# Notebook: a nanobody against an ATPase

Target, an ATPase (possibly one domain of it): MTDPAPLPFLRTTPTPPESPWAPLGSLPLTVLVGVTGVGKSTALQALQEVRPGLRILPDRREVTDAVMIWPLAGGPVTDREQRFRLTAEYRAANPGGMAQALGSLQADTTHWGTSPVFDGLRGLDEVQYAAMTFPAWRFVALGAPDAVRVRRLLGRADAFDRVKGGAPASDVRSSLSAIPGVEAVFSSRELEELAALTAEGHSPAEIVAKARIVVSERRNYDPQAAEAFLRTLPGERALLLDTVALNPAEVAQAVRQWALQSTSPEAQE

Starting nanobody, numbered sequentially along the chain: QVQLVESGGGLVQAGGSLRLSCAASGFTVSNYWMAWYRQAPGKEREWVAAIYPGGDVTKYADSVKGRFTISRDNAKNTVYLQMNSLKPEDTAVYYCYVYIGGEYWGQGTQVTVSA

Predicted starting complex, target first:
Amino acid sequence: MTDPAPLPFLRTTPTPPESPWAPLGSLPLTVLVGVTGVGKSTALQALQEVRPGLRILPDRREVTDAVMIWPLAGGPVTDREQRFRLTAEYRAANPGGMAQALGSLQADTTHWGTSPVFDGLRGLDEVQYAAMTFPAWRFVALGAPDAVRVRRLLGRADAFDRVKGGAPASDVRSSLSAIPGVEAVFSSRELEELAALTAEGHSPAEIVAKARIVVSERRNYDPQAAEAFLRTLPGERALLLDTVALNPAEVAQAVRQWALQSTSPEAQE
Amino acid sequence: QVQLVESGGGLVQAGGSLRLSCAASGFTVSNYWMAWYRQAPGKEREWVAAIYPGGDVTKYADSVKGRFTISRDNAKNTVYLQMNSLKPEDTAVYYCYVYIGGEYWGQGTQVTVSA
């Protein structure tokens, strides 16, 4: 049977591992923790600067496809609702979620080296499982308030669609209020502030679309709870960064300094 | 097929209690983010409470904190809203909601709180 997983140098086989293969859960790993729009790319670049030859594992979607979707569906799934059901069922049976999926993969250690990076984990359940189950894993957590995340996501779409004469802030405010679950994520004041972004030239449709992304992620993940848990770990296991308090250069410097404080010989490569 | 059927609404005096039920079919309630919303006449639909997948995490609108409790019974595949210390301003049609990569709503159940 051909392995349907498109994960080079990784495998899901039940066969016990033989050298050079080892479970990712048994290997040193640097894990980026955070939801969309918190600045994980800055941290990743900083790690690459102090660890030349550092390898980045397949991303969250690729691991999801290989471990959670393809084994159950017999191939790729593009339908949004079907993908959501398959991943929800996986998490119901596998309480560690992405951390459990990732840690169960066997890795060719000759390819991946001594401390690859995974970008990334998001919620308390995943992070707690990883920290408790995989003692060689270390965490870099980045956080920002959800309203800041919306503004940063708008900046990524900058310049291509500034809408002249956009809808009044009150119309956008009503559209934001219509997002199911929005009040569990944003206060009324924060929604007013987001709606007022039309005065900065942001399109009403884009403001609502980015807010919807943030709300959708918060239906499954509580990043504040994950950060609170990571704060209970020793500093060599977890670095927590507030990306409102720290600019990108400060984030990068903190990551570089933390990465150099390794207690593992593998981190010297 | 996803179906959400609310029940338990009715007429109650201020200070009273009601328990709403949302019987779900076509999915397992513990796997998904589920919520209660309400809509009073002439007003926008508003979020009331949510229960998160897998765990005991619940969240509430400020107007109902301390008075309402969302819970679920996995054996009956049912989500509940226990409403205590009801006020006339709680009068609304209450809707059950689930997010499964898309949105699903129940038909609603009327709650009327008399002064």

Structures and binding effects alike were computed from models, and none has been tested at the bench.

## Round 1: Y32→W

According to the prediction, the Y32→W variant binds the target far worse than the baseline, which here was the starting design. Y32 sits in CDR1, where its ring lay against F84, R85 and A88 on a target helix. With W32 the model gave no placement it could trust, so no replacement contacts can be read. Tryptophan keeps the aromatic character but is larger, so a plausible reason is that the space beside A88 suits tyrosine's size. The baseline stayed as it was.

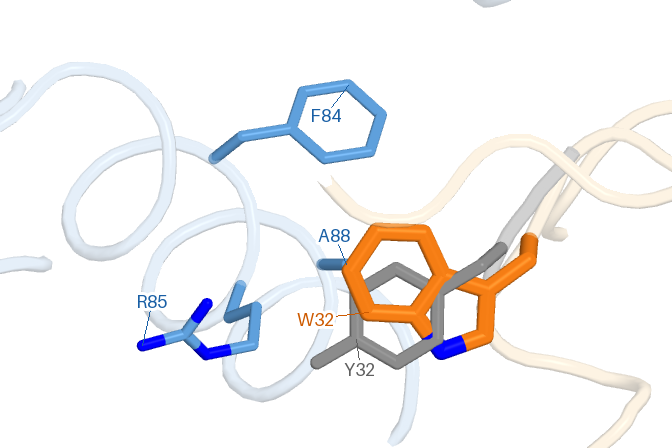
Close-up of Y32→W, with the old side chain in gray, the new one in orange and target residues F84, R85 and A88 in blue. Throughout, dashed lines are the polar contacts of just the one model drawn; the text follows the consensus of the predictions, so the two can differ.

## Round 2: G26→S with I100→Y

Binding was evaluated computationally for G26→S together with I100→Y, and the pair hurt predicted binding. G26, in CDR1, had used its backbone to hydrogen-bond target R85. I100, in CDR3, had rested against E81 and R85. Neither new residue came with a reliable modeled position. Tyrosine is much bulkier than isoleucine and may have crowded that spot, but the two changes were made together and the loss can't be assigned to either. Both were dropped.

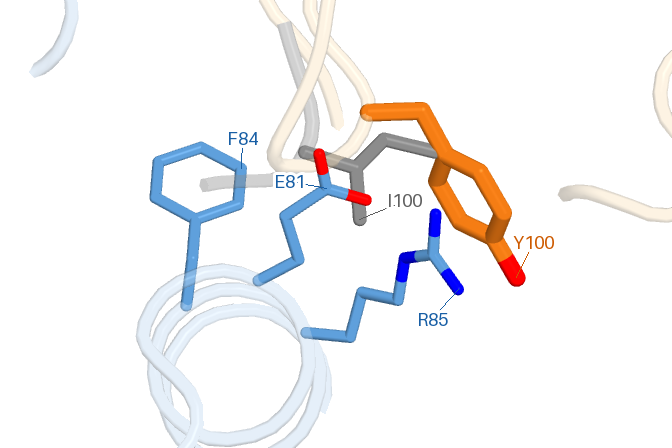
Close-up of I100→Y, with target residues E81, F84 and R85.

## Round 3: Y99→H with G101→F

Predicted affinity class for Y99→H with G101→F: severely compromised. Both positions are in CDR3. In the baseline, Y99 nestled against target F84 and R219, while G101 only grazed R80, E81 and F84. The model lost its grip on the pose once both were replaced. One change shrank an aromatic contact and the other put a large ring where there had been only a hydrogen atom. Either could have done the damage, and this round did not separate them. The baseline carried on unchanged.

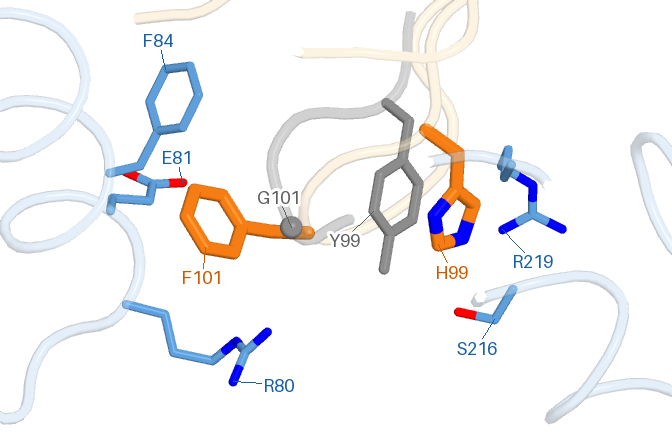
Close-up of Y99→H and G101→F, with target residues R80, E81, F84, S216 and R219.

## Round 4: G101→L

The G101→L mutation strongly compromises predicted affinity for the target. This time the CDR3 glycine was changed alone. It had made only glancing contact with R80, E81 and F84, so little was there to lose. What leucine added was bulk, and greasy bulk beside the charged R80 and E81. Crowding is the likely reason, though with no dependable pose for L101 it remains an inference. G101 was kept.

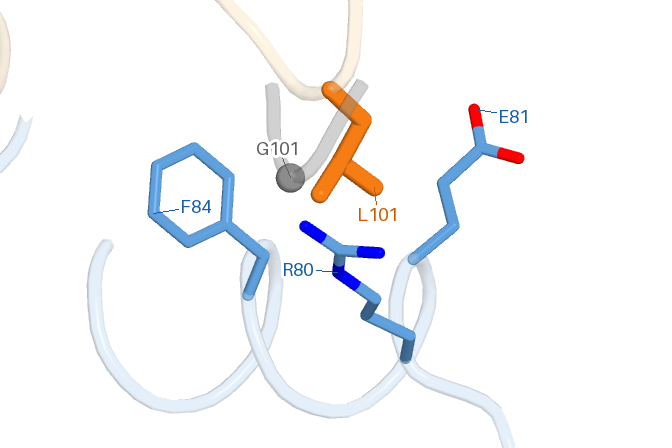
Close-up of G101→L, with target residues R80, E81 and F84.

## Round 5: Y99→I with E103→Q

In silico, Y99→I combined with E103→Q should lower affinity for the target by a wide margin. Y99 again gave up its place against F84 and R219, this time to a side chain with no ring. E103, also in CDR3, had leaned on target P180, and glutamine removed its negative charge. No trustworthy arrangement emerged for either newcomer. Loss of the aromatic ring beside F84 is a reasonable suspect, but the pairing leaves the share of each change open. The baseline kept Y99 and E103.

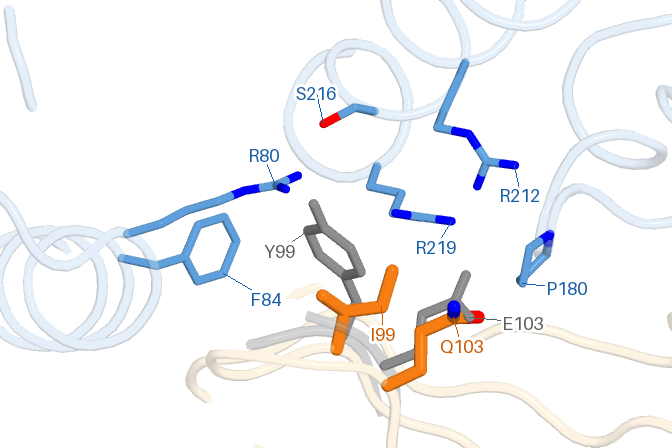
Close-up of Y99→I and E103→Q, the variant laid onto the earlier design's pose, with target residues R80, F84, P180, R212, S216 and R219.

## Round 6: Y32→G

According to the prediction, the Y32→G variant binds the target far worse than the baseline. Here the CDR1 tyrosine lost its whole side chain, and with it everything that had covered F84, R85 and A88. The modeled complex no longer held a convincing position. Where tryptophan had offered too much at this site, glycine probably offered too little: no ring for F84 and nothing to shield the helix surface. Y32 stayed.

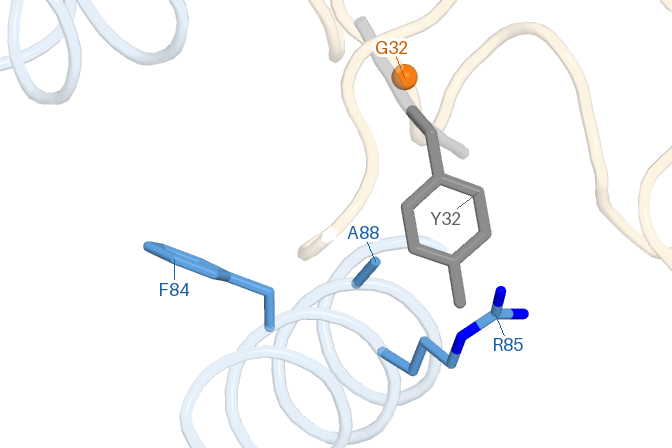
Close-up of Y32→G, with target residues F84, R85 and A88.

## Round 7: Y32→H with Y104→I

Binding was evaluated computationally for Y32→H together with Y104→I, and the pair badly hurt predicted binding. Y32 had its usual neighbors, F84, R85 and A88. Y104, in CDR3, both hydrogen-bonded and lay against target E81. Isoleucine cannot make a side-chain hydrogen bond, so that link to E81 had to go, while histidine presents a smaller ring to the helix. Both are sensible reasons for a loss, but neither was isolated, and the model offered no firm pose to inspect. Neither change was kept.

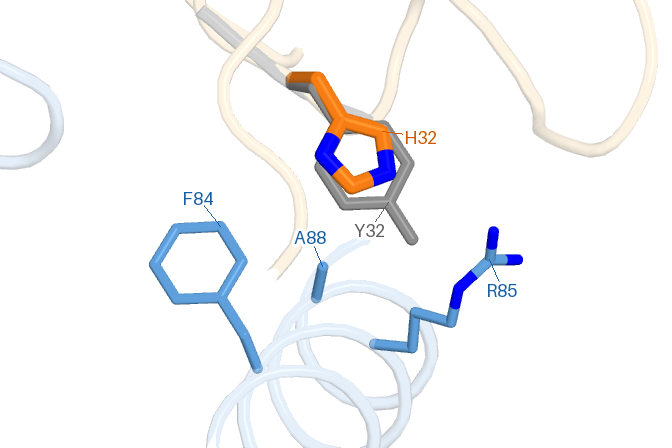
Close-up of Y32→H, the variant laid onto the earlier design's pose, with target residues F84, R85 and A88.

## Round 8: W33→E with Y52→W

Predicted affinity class for W33→E with Y52→W: severely compromised. W33, in CDR1, had covered target G181 and R219, and Y52, in CDR2, also rested on R219. Glutamate could in principle attract the positively charged R219, yet it gives up the broad aromatic surface of tryptophan. That loss may have outweighed any gain in charge. The effect of W52 could not be judged from this pair, and no reliable pose was available to help. The baseline retained W33 and Y52.

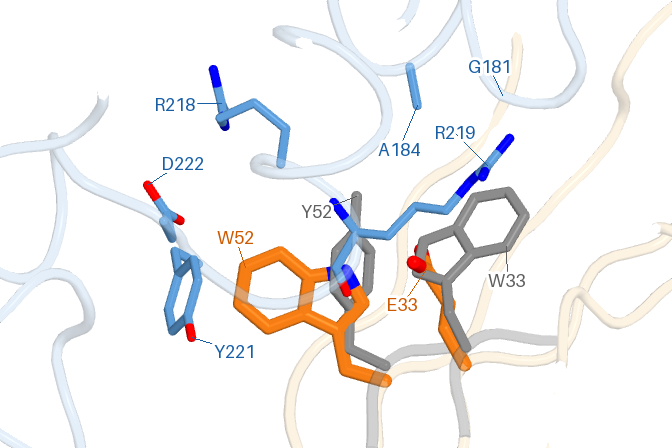
Close-up of Y52→W and W33→E, the variant laid onto the earlier design's pose, with target residues G181, A184, R218, R219, Y221 and D222.

## Round 9: P53→R with I100→T

The P53→R and I100→T mutations together boost predicted affinity for the target. P53, in CDR2, had made only slight contact with R219 and N220. R53 reached R91 and its side chain hydrogen-bonded the backbone of N220, although it also sat near R91's like charge. In CDR3, T100 kept contact with R85 and added a hydrogen bond to E81, something isoleucine's side chain could not do. More polar bonding is the likely theme, with the credit undivided. Both changes were carried forward, making R53 and T100 part of the new baseline.

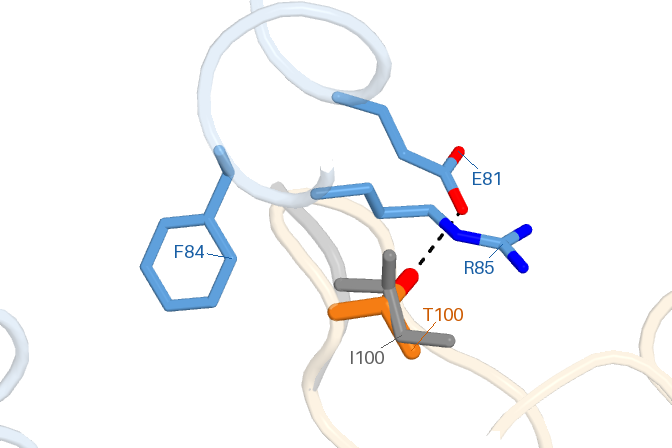
Close-up of I100→T, with target residues E81, F84 and R85.

## Round 10: R53→K

In silico, R53→K should lower affinity for the target. The positive charge was preserved, and so was its uncomfortable closeness to R91. What disappeared was the side-chain hydrogen bond to the backbone of N220 and the contact with R91; K53 merely lay against N220. Lysine thus appeared to keep the drawback of arginine while losing much of its bonding. The baseline kept R53.

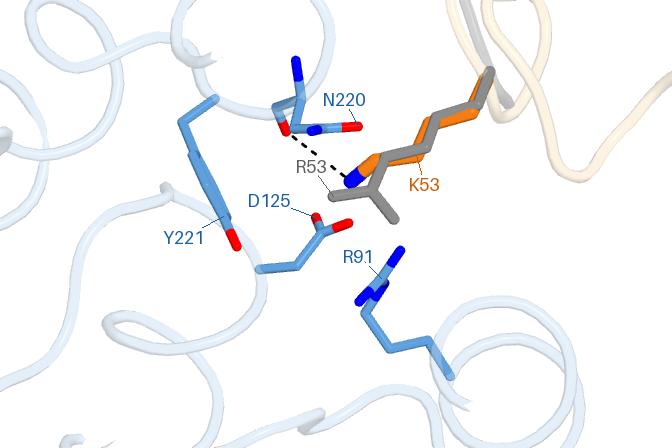
Close-up of R53→K, with target residues R91, D125, N220 and Y221.

## Round 11: F27→W

According to the prediction, the F27→W variant binds the target far worse than the baseline. F27, in CDR1, had only brushed R85, so the contacts alone do not explain so large a drop. The added size of tryptophan may have disturbed its surroundings, but the model returned no pose solid enough to show it. F27 remained in place.

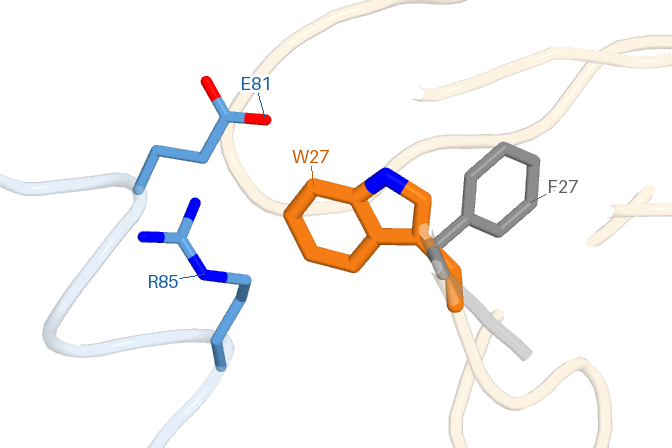
Close-up of F27→W, with target residues E81 and R85.

## Round 12: R53→Y with G101→Y

Binding was evaluated computationally for R53→Y together with G101→Y, and the pair badly hurt predicted binding. In CDR2, tyrosine replaced an arginine that had touched R91 and hydrogen-bonded the backbone of N220. In CDR3, it replaced the glycine that skimmed E81 and F84. Bulk at 101 had already been costly with leucine alone, so crowding there is a fair suspicion, but the change at 53 may have contributed. The pose was again unreliable, and both changes were discarded.

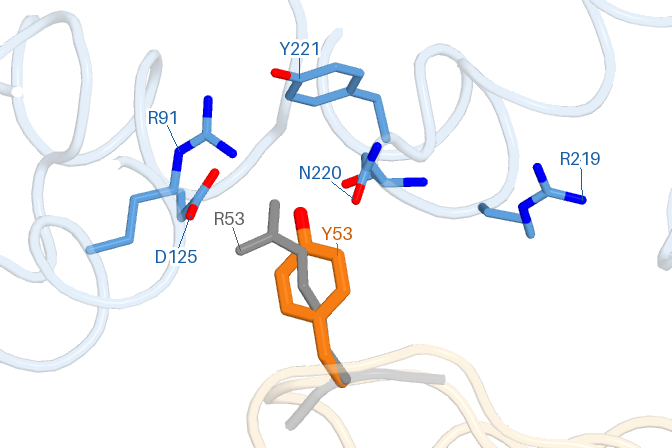
Close-up of R53→Y, the variant laid onto the earlier design's pose, with target residues R91, D125, R219, N220 and Y221.

## Round 13: G26→D

Predicted affinity class for G26→D: improved. The backbone of residue 26 kept its hydrogen bond to R85, and the new aspartate side chain added a salt bridge with the same arginine. Opposite charges meeting at the edge of CDR1 give a simple, likely reason for the gain. D26 joined the baseline.

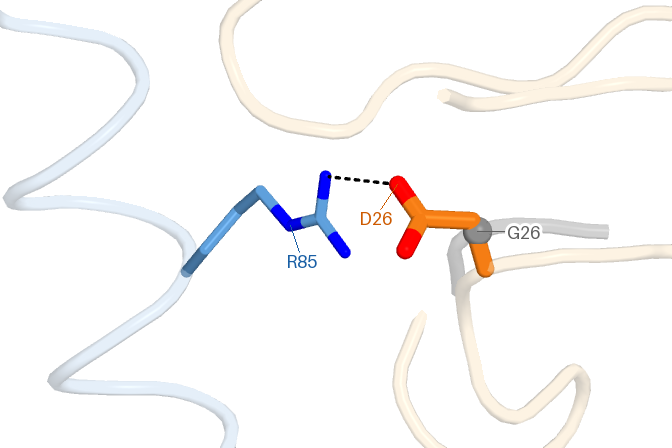
Close-up of G26→D, with target residue R85.

## Round 14: Y97→G

The Y97→G mutation strongly compromises predicted affinity for the target. Y97, in CDR3, had lain against P180 in a target loop. Glycine has no side chain to cover that proline, and losing the ring probably left the loop poorly held. The model could not place the variant with confidence. The baseline kept Y97.

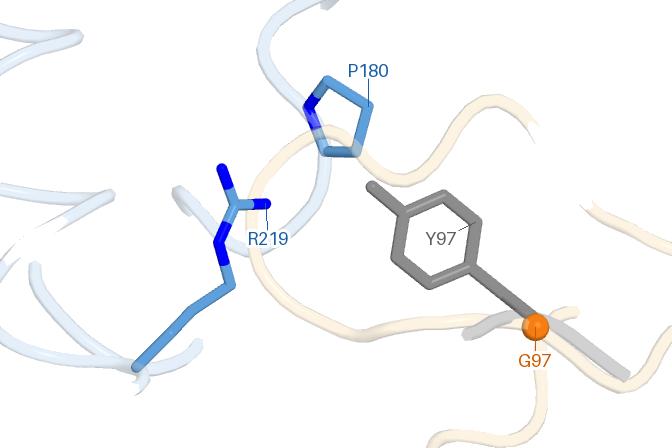
Close-up of Y97→G, the variant laid onto the earlier design's pose, with target residues P180 and R219.

## Round 15: Y32→S with Y52→W

In silico, Y32→S combined with Y52→W should lower affinity for the target by a wide margin. Serine is small and has no ring, so it could not replace Y32's cover over F84, R85 and A88. Y52 had been resting on R219, but the unsettled pose showed nothing dependable about W52. The small residue at 32 was the likelier culprit, given how glycine fared there, though this pair alone could not prove it. Neither change was adopted.

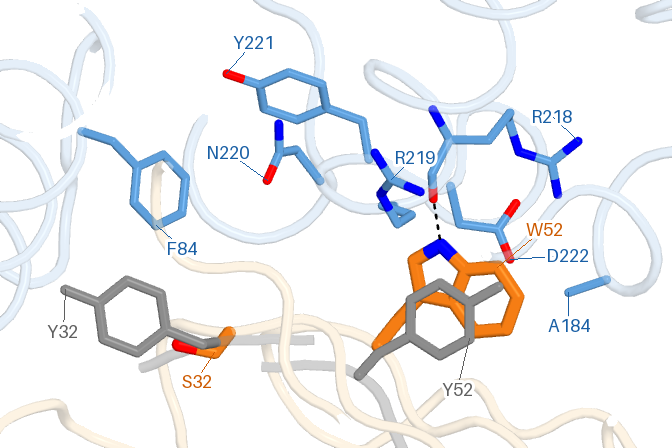
Close-up of Y52→W and Y32→S, with target residues F84, A184, R218, R219, N220, Y221 and D222.

## Round 16: Y52→W

According to the prediction, the Y52→W variant binds the target better than the baseline. W52 kept Y52's contact with R219, extended onto A184, and used its side chain to hydrogen-bond the backbone of R218. The larger aromatic surface probably suited this patch. Elsewhere, E103 now formed a salt bridge with R212. Since round 15 differed only by Y32→S, its predicted loss can be traced to that serine. W52 entered the baseline.

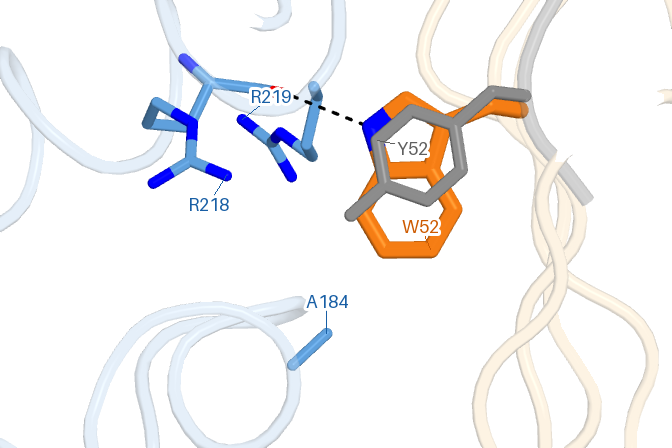
Close-up of Y52→W, with target residues A184, R218 and R219.

## Round 17: R53→P with E103→D

Binding was evaluated computationally for R53→P together with E103→D, and the pair helped predicted binding. The contacts do not explain this. R53 had bridged to D125 and hydrogen-bonded N220, whereas P53, the residue of the starting design, only skimmed R219 and N220. E103 had touched P180 and bridged to R212; the shorter D103 made only faint contact with P180 and R219. Removing R53 did relieve its like-charge closeness to R91, which may have helped. Both changes were carried forward.

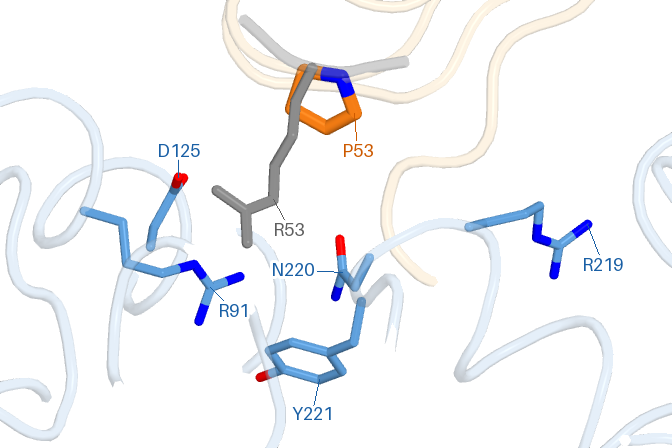
Close-up of R53→P, with target residues R91, D125, R219, N220 and Y221.

## The final design

The round 17 design was the overall best, predicted to bind far better than the starting design. It differs from the start by D26, W52, T100 and D103.

Final nanobody: QVQLVESGGGLVQAGGSLRLSCAASDFTVSNYWMAWYRQAPGKEREWVAAIWPGGDVTKYADSVKGRFTISRDNAKNTVYLQMNSLKPEDTAVYYCYVYTGGDYWGQGTQVTVSA

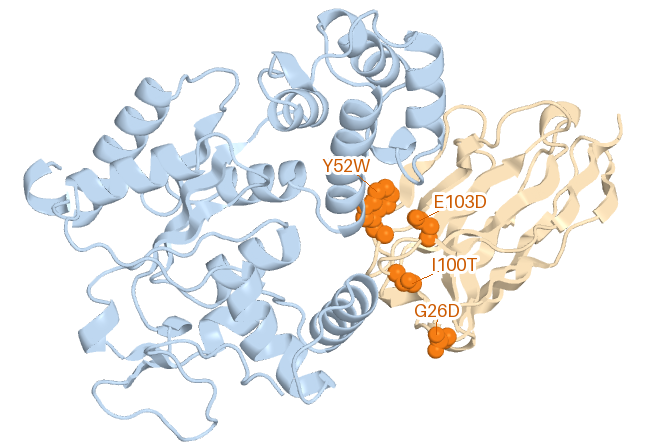
The whole final complex, with the target in pale blue, the binder in pale orange and the side chains that differ from the start as orange spheres.

## What this target wants from a binder

The predictions favor an aromatic binder surface set against a target helix (E81, F84, R85, A88) and a nearby loop (P180, G181), with polar groups placed to meet charged residues. The clearest requirement was tyrosine at 32: tryptophan, glycine and serine each proved costly there, and histidine failed in a pair. Y97 should keep its ring over P180, at least in preference to glycine. Y99, W33 and Y104 also look worth keeping, but their replacements were tested only in pairs.

At 52, tryptophan was favored over tyrosine for its reach across A184 and R219. At 26, aspartate was favored for its salt bridge with R85. Threonine at 100 plausibly helps by bonding to E81, though it arrived with another change.

Position 53 is unsettled. Lysine was worse than arginine, yet the best design carries proline, which came in alongside D103, so neither can be credited alone. Salt bridges lost in that step did not prevent a predicted gain, a reminder that counting contacts is not enough.

The predictions advise against bulk at 101, where leucine alone was costly and phenylalanine and tyrosine failed in pairs, and against enlarging F27 to tryptophan. W47, Y37 and K59 also touch the target in the final model, but they were never varied, so their importance remains open.